Mutating a nanobody against acylphosphatase

The surface of acylphosphatase that this nanobody covers is a helix bearing tyrosines and arginines, together with the loops beside it. All structures and binding effects here are computed predictions, with no experimental measurement behind them.

Target sequence: MSYCRATIKCYGLVQGVGYRYYCNRSALAIGLTGWVKNCSDSTVELVVEGKRNNIEIILEELKIGPSSANVTKIDIKWGEYKNEFNGFEVRF

Starting nanobody: QVQLQESGGGSVQAGGSLRLSCVASGSISGIIFMDWYRQAPGKQRELVAGISSNGRTLYGDFVKGRFTISRDNAKNTVYLQMDSLKPEDTAVYYCAALALFGGDGENVYWGHGTQVTVSS

Co-folded model of the target and the binder:
Amino acid sequence: MSYCRATIKCYGLVQGVGYRYYCNRSALAIGLTGWVKNCSDSTVELVVEGKRNNIEIILEELKIGPSSANVTKIDIKWGEYKNEFNGFEVRF
Amino acid sequence: QVQLQESGGGSVQAGGSLRLSCVASGSISGIIFMDWYRQAPGKQRELVAGISSNGRTLYGDFVKGRFTISRDNAKNTVYLQMDSLKPEDTAVYYCAALALFGGDGENVYWGHGTQVTVSS
């Protein structure tokens, strides 16, 4: 069971629709650490750390989002676990 | 815009049950999900359970099937049924809601909390 890090970028109607808070509550429930934020290019970015399987689970949740969102594309960059975060938070 | 009022907390022996309620009022049509969090003294607030407007639920890993979240749309109330309570479940339990309002964006609302105490 290996710990990983992923940087994730979400495209579509993802800002102003509750998407960051959807991501946050999903990460907390699954047991991932990291953060989520809105970006100036109208995307949402996450950095997540945790077990590979749990990151795979949140990726499926990110494709769905709240009913108010419309996620059109997700980019994922896998990286080395750093144990950088103590919890999960929404950043502004 | 949204007010949340928790009730149903109290003291119970280990192995017992409690049912928490959270009544939402105000501009409730904008709510997209309602969640229960808890915070014990000296600990970080943690997600217990949540329910979306479409009925989809989620649970914190530590719950392990002991708690059930449900909703009564007619009463604008979300319930947390807590069974098989343990002393480590002792905490203040908070209701939270995320609401979307037109051009005002995303807003998180919190209740005042209800104390749950589980004695051995």

Numbering runs sequentially along each chain and follows no antibody scheme. Every mutation is in the binder, and each variant is compared with the parent sequence, the best design up to that point.

Note on L to F at position 98: predicted binding goes down sharply. F98, in CDR3, lies against target G18 and Y21 just as leucine does. Elsewhere contacts form with target P66 and I64, while binder E106 loses its packing on target G18 and binder L47 leaves target L28. The rigid ring may be too bulky here.

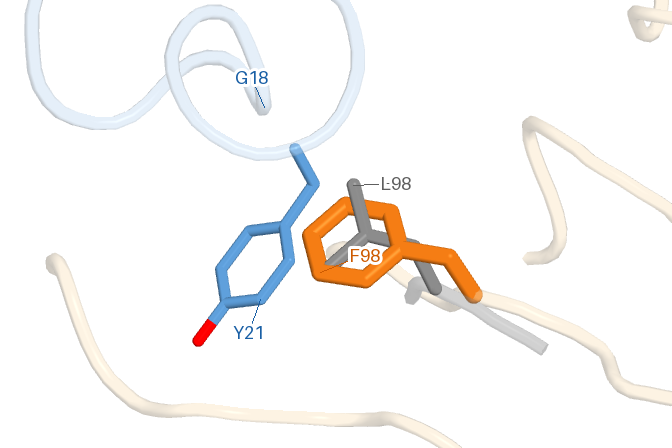
L to F at position 98 beside target G18 and Y21, with the old side chain gray, the new one orange and target residues blue. Throughout, dashed lines are the polar contacts of just the one model drawn; the text goes by what most predictions agree on, which may be fewer bonds.

With F to M at position 33, I to Y at position 51 and S to A at position 52, the interface is likely about equal to the parent's. M33, in CDR1, keeps the ring's contacts with target Y21, Y22 and R25, so a flexible hydrophobic chain seems able to stand in. Y51 only grazes R25, as isoleucine does, and A52 loses a marginal contact with it. The parent stays.

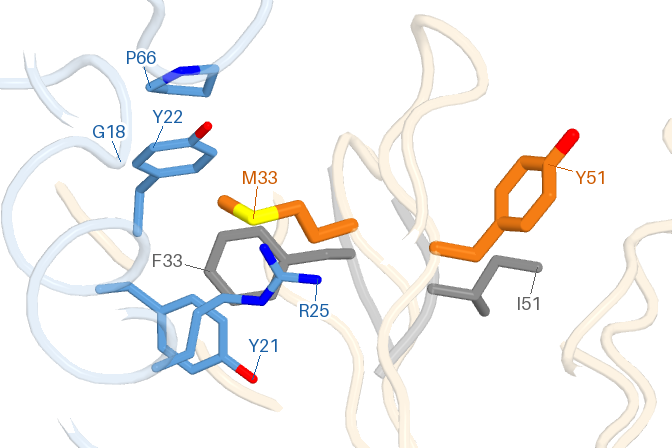
F to M at position 33 and I to Y at position 51, with target Y21, Y22 and R25.

With D to G at position 104, the binder is predicted to hold the target more firmly. The aspartate has no steady target contact and the glycine merely brushes target G16, so contacts explain little. Glycine may let CDR3 bend more comfortably. This variant becomes the parent.

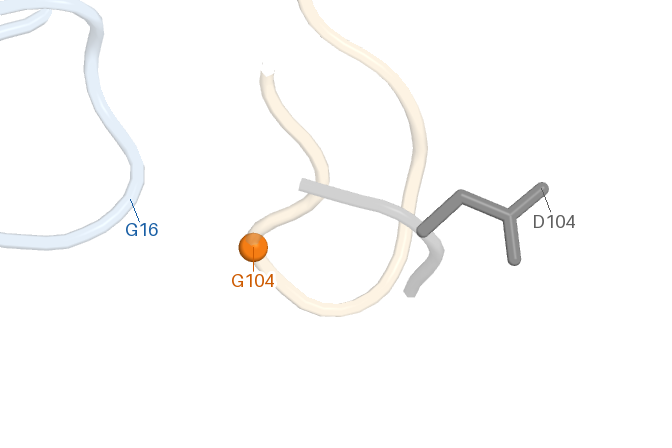
D to G at position 104 near target G16, with the old binder laid onto the new pose.

Given R to G at position 56, L to V at position 98 and G to Y at position 104, the modelled interaction suffers. Binder R56 gives up a hydrogen bond to target Y22 and a salt bridge with target E61. V98 reaches target Y21 but not G18, and Y104 finds no steady partner. The lost polar bonds are a plausible cause, though not an isolated one.

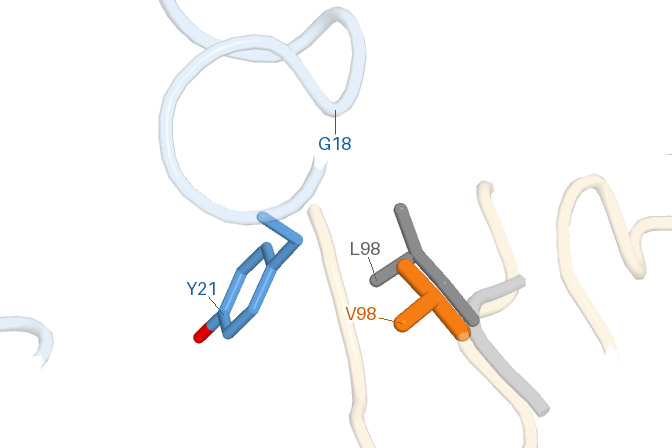
L to V at position 98, with target G18 and Y21.

In the event of I to W at position 32, E to W at position 106 and V to I at position 108, affinity will probably fall steeply. No reliable binding arrangement emerges. In the parent, I32 rests on target P66 and V108 on target Y21. Binder E106 lies against target G16, G18 and Y21, hydrogen-bonds to the V17 and G18 backbone, and forms a salt bridge with R20. Tryptophan cannot replace that carboxylate, which makes it the leading suspect.

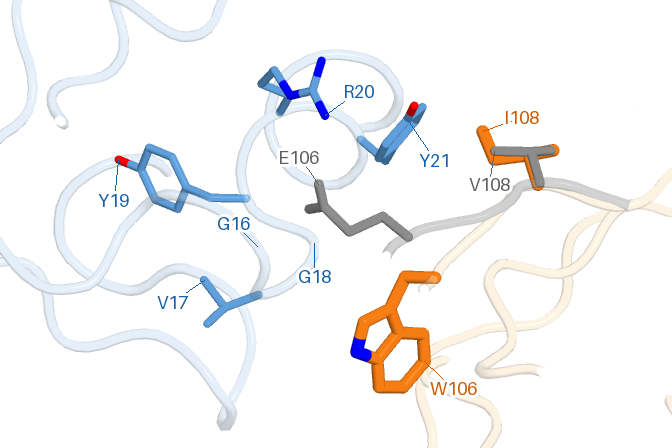
E to W at position 106 and V to I at position 108, laid onto the parent's pose beside target G16 through Y21.

Note on I to L at position 32, L to N at position 58 and E to L at position 106: predicted binding drops a long way. Again the complex cannot be placed with confidence. L106 can form neither the backbone bonds nor the salt bridge, and polar N58 replaces a leucine resting on target R25. Either could matter, as could the altered shape of residue 32 near target P66.

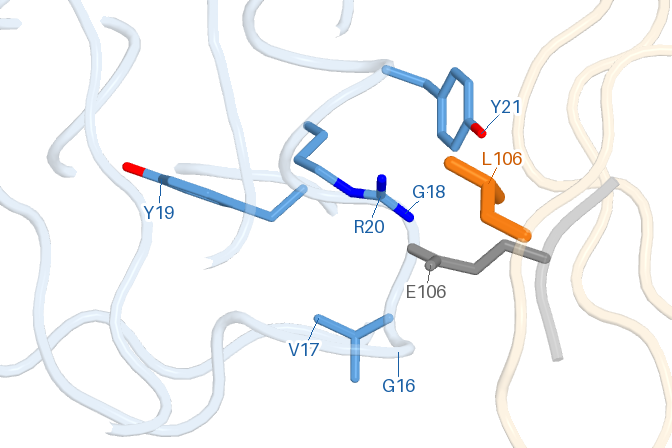
E to L at position 106, laid onto the parent's pose beside target G16 through Y21.

With L to H at position 58, Y to D at position 59 and G to T at position 104, the interface is likely far worse than the parent's. The binding geometry is uncertain even with binder E106 intact. The mutations replace the leucine on target R25, put a charge where tyrosine skims target A29, and probably stiffen CDR3 near target G16. Their effects cannot be separated.

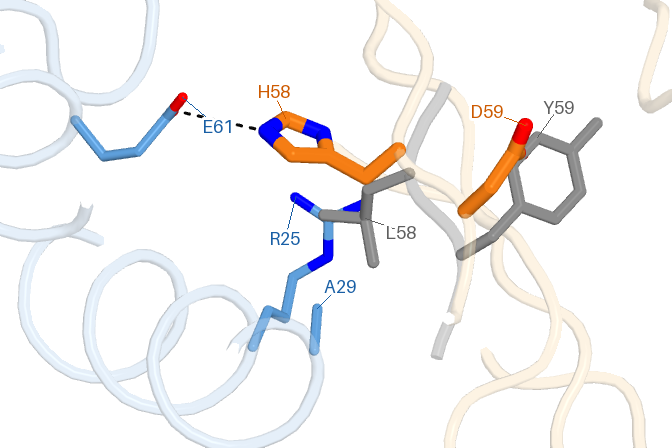
L to H at position 58 and Y to D at position 59, with target R25, A29 and E61.

With L to H at position 98, the modelled binder holds the target much less firmly. Histidine keeps target Y21 but loses G18. Binder E106 also loses its packing on target G16 and its bond to the V17 backbone. Both rings tried here disturb E106, which suggests that they crowd its site.

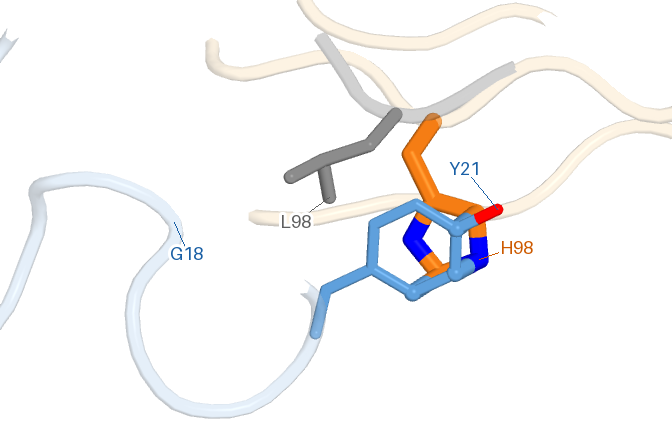
L to H at position 98, with target G18 and Y21.

Given F to Y at position 33, R to I at position 56 and L to I at position 100, the predicted interaction suffers badly. Y33 keeps the old contacts and adds target P66, and I100 still meets target V17. I56, however, loses the bonds to target Y22 and E61. That is the most visible loss, although the other two mutations may contribute.

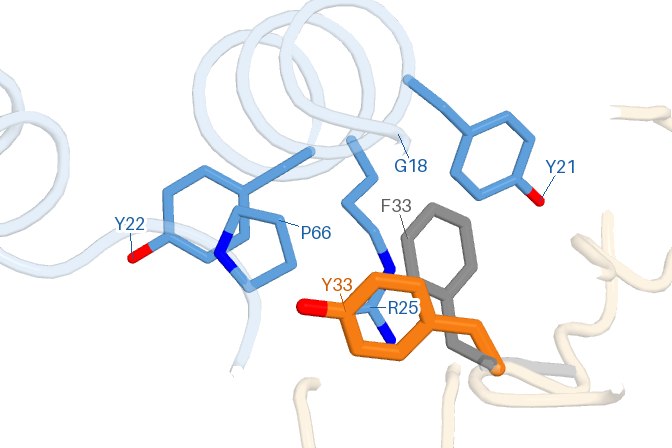
F to Y at position 33, with target Y21, Y22, R25 and P66.

In the event of N to D at position 54, affinity will probably increase. The asparagine has no steady contact, and the aspartate just reaches target S67. Binder F33 gains target P66, while binder R56 trades its salt bridge with target E61 for a hydrogen bond to the G65 backbone. The new charge may help by repositioning that arginine. This variant becomes the parent.

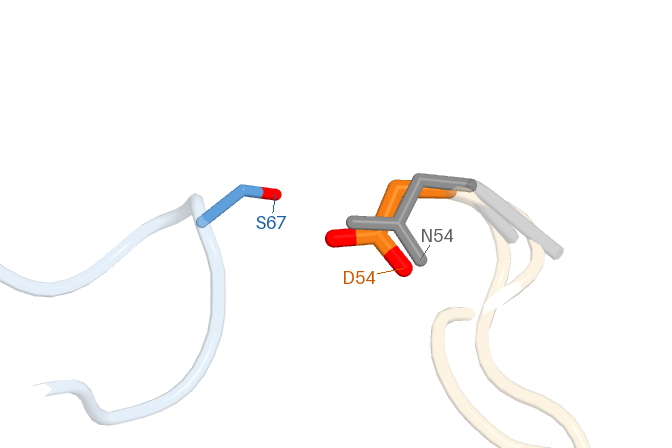
N to D at position 54 near target S67.

Note on I to G at position 32: computed binding goes down markedly. In this parent the isoleucine only skirts target V17, G18, P66 and S68. Glycine loses those contacts, and binder L47 leaves target L28. The penalty is large for such light contacts, so I32 may also support the shape of CDR1.

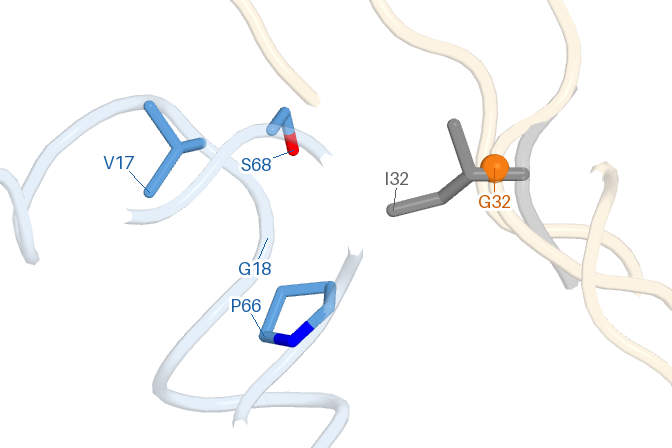
I to G at position 32, with target V17, G18, P66 and S68.

With L to F at position 58, the interface is likely much poorer than the parent's. Both side chains lie against target R25. Binder D35 gains packing on that arginine, while binder L47 loses target L28. The ring may be too wide to sit neatly against the helix.

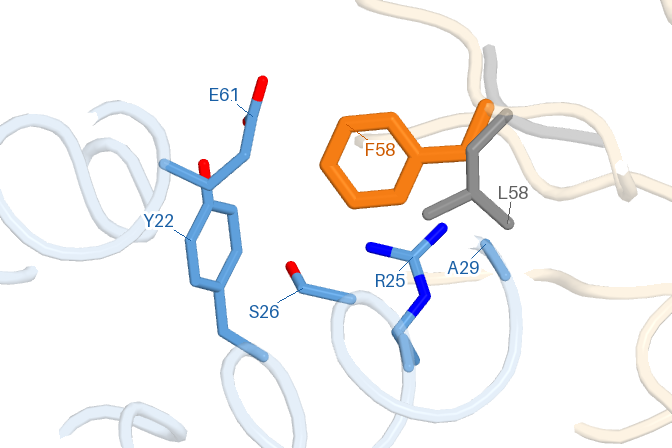
L to F at position 58, with target R25, S26 and A29.

With F to I at position 33, L to S at position 58 and L to S at position 100, the binder is expected to hold the target far less firmly. I33 keeps target Y22 and R25 but loses Y21 and P66. S58 hardly reaches R25, and S100 leaves target V17 for a faint contact with S68. Shrinking three hydrophobic side chains probably strips away too much packing.

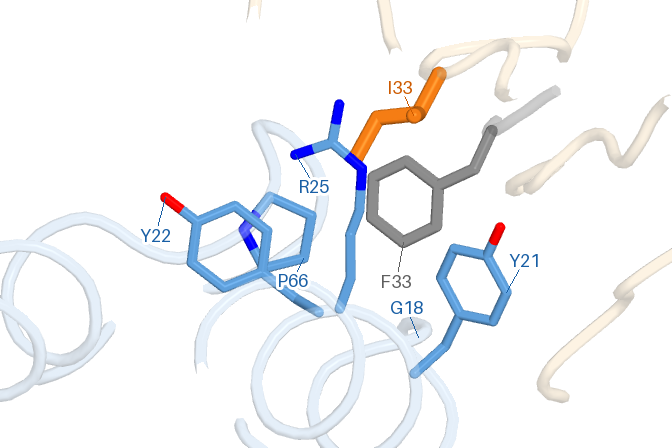
F to I at position 33, with target Y21, Y22, R25 and P66.

Given L to M at position 58, the modelled interaction suffers, though less than with phenylalanine. Methionine still rests on target R25, so the contacts do not explain the decline. Leucine's compact, branched shape may simply fit better.

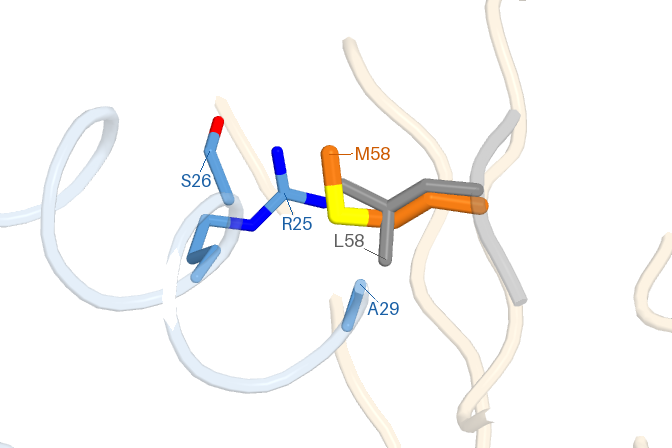
L to M at position 58, with target R25, S26 and A29.

In the event of S to D at position 53, affinity will probably stay about the same. Where serine has no steady contact, aspartate hydrogen-bonds to target S67. Binder D35 and Y37 gain bonds to target Y21, but binder E106 loses packing on target G16 and Y21, and binder L47 on target L28. Gains and losses appear to cancel, and the parent stays.

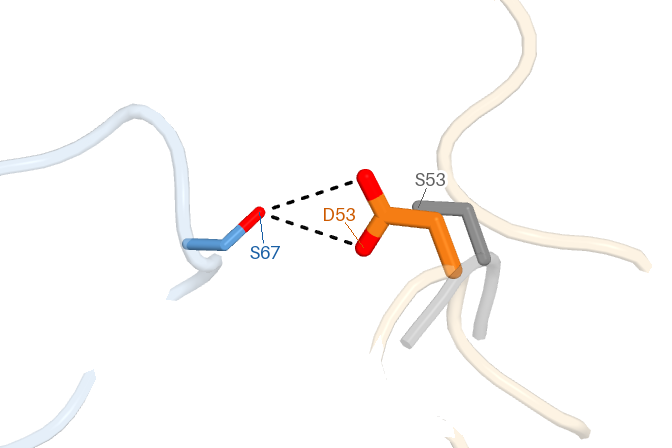
S to D at position 53 near target S67.

Note on S to D at position 53, L to V at position 98 and G to T at position 105: predicted binding goes up. D53 now only grazes target S67, V98 keeps target Y21 without G18, and residue 105 has no steady contact before or after. Binder Y37 gains packing on target L28. D53 alone is neutral and V98 also appears in a losing variant, so the credit belongs to the combination, which becomes the parent.

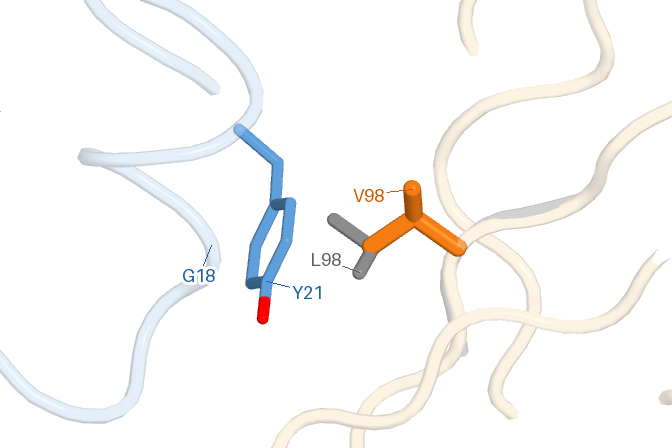
L to V at position 98, with target G18 and Y21.

With D to L at position 53, L to W at position 100 and E to H at position 106, the interface is likely far worse than the parent's. No dependable model of the complex results. H106 lacks the negative charge that pairs with target R20, W100 adds bulk where leucine meets target V17, and L53 removes a polar group near target S67. The lost glutamate is again a likely cause.

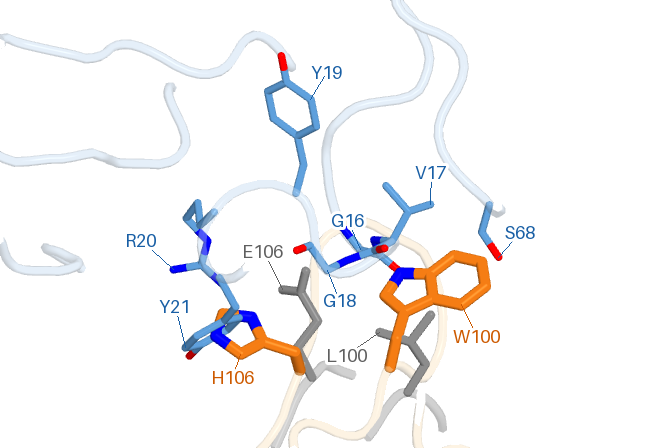
E to H at position 106 and L to W at position 100, laid onto the parent's pose beside target G16 through Y21 and S68.

The best design overall carries S to D at position 53, N to D at position 54, L to V at position 98, D to G at position 104 and G to T at position 105. Its modelled interface is confident, and it is predicted to bind far better than the starting nanobody.

Final nanobody: QVQLQESGGGSVQAGGSLRLSCVASGSISGIIFMDWYRQAPGKQRELVAGISDDGRTLYGDFVKGRFTISRDNAKNTVYLQMDSLKPEDTAVYYCAAVALFGGGTENVYWGHGTQVTVSS

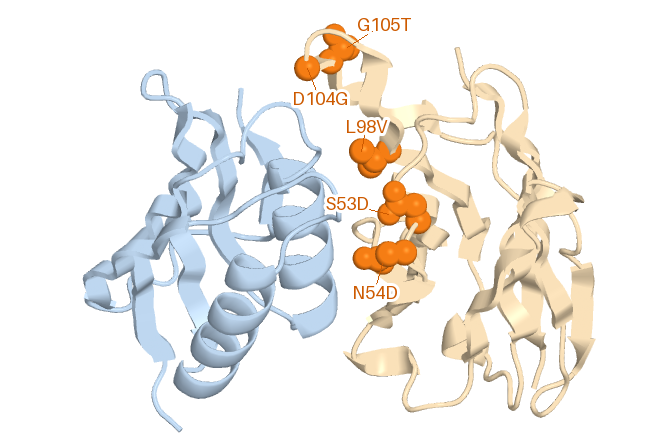
The whole final complex, with the target pale blue, the binder pale orange and the side chains that differ from the start as orange spheres.

For this target, the predictions favor a glutamate at binder position 106, facing target R20 and the V17 and G18 backbone. Every variant without it loses a reliable pose, although each carries other mutations too. They also favor keeping binder R56, which bonds to target Y22 and G65. Binder D35 and S52 supply polar partners for target R25.

Around these bonds, the models prefer hydrophobic side chains of the right size. Binder F33 spans target Y21, Y22 and R25, and L58 lies on target R25 and A29. Binder V98 and V108 meet target Y21, L100 meets target V17, and framework residues Y37 and L47 cover target L28. At the edges, the predicted gains from single mutations come from glycine at binder position 104 and aspartate at 54. The changes to avoid are rings at 98, glycine at 32, phenylalanine or methionine at 58, and probably any loss of charge at 56 or 106.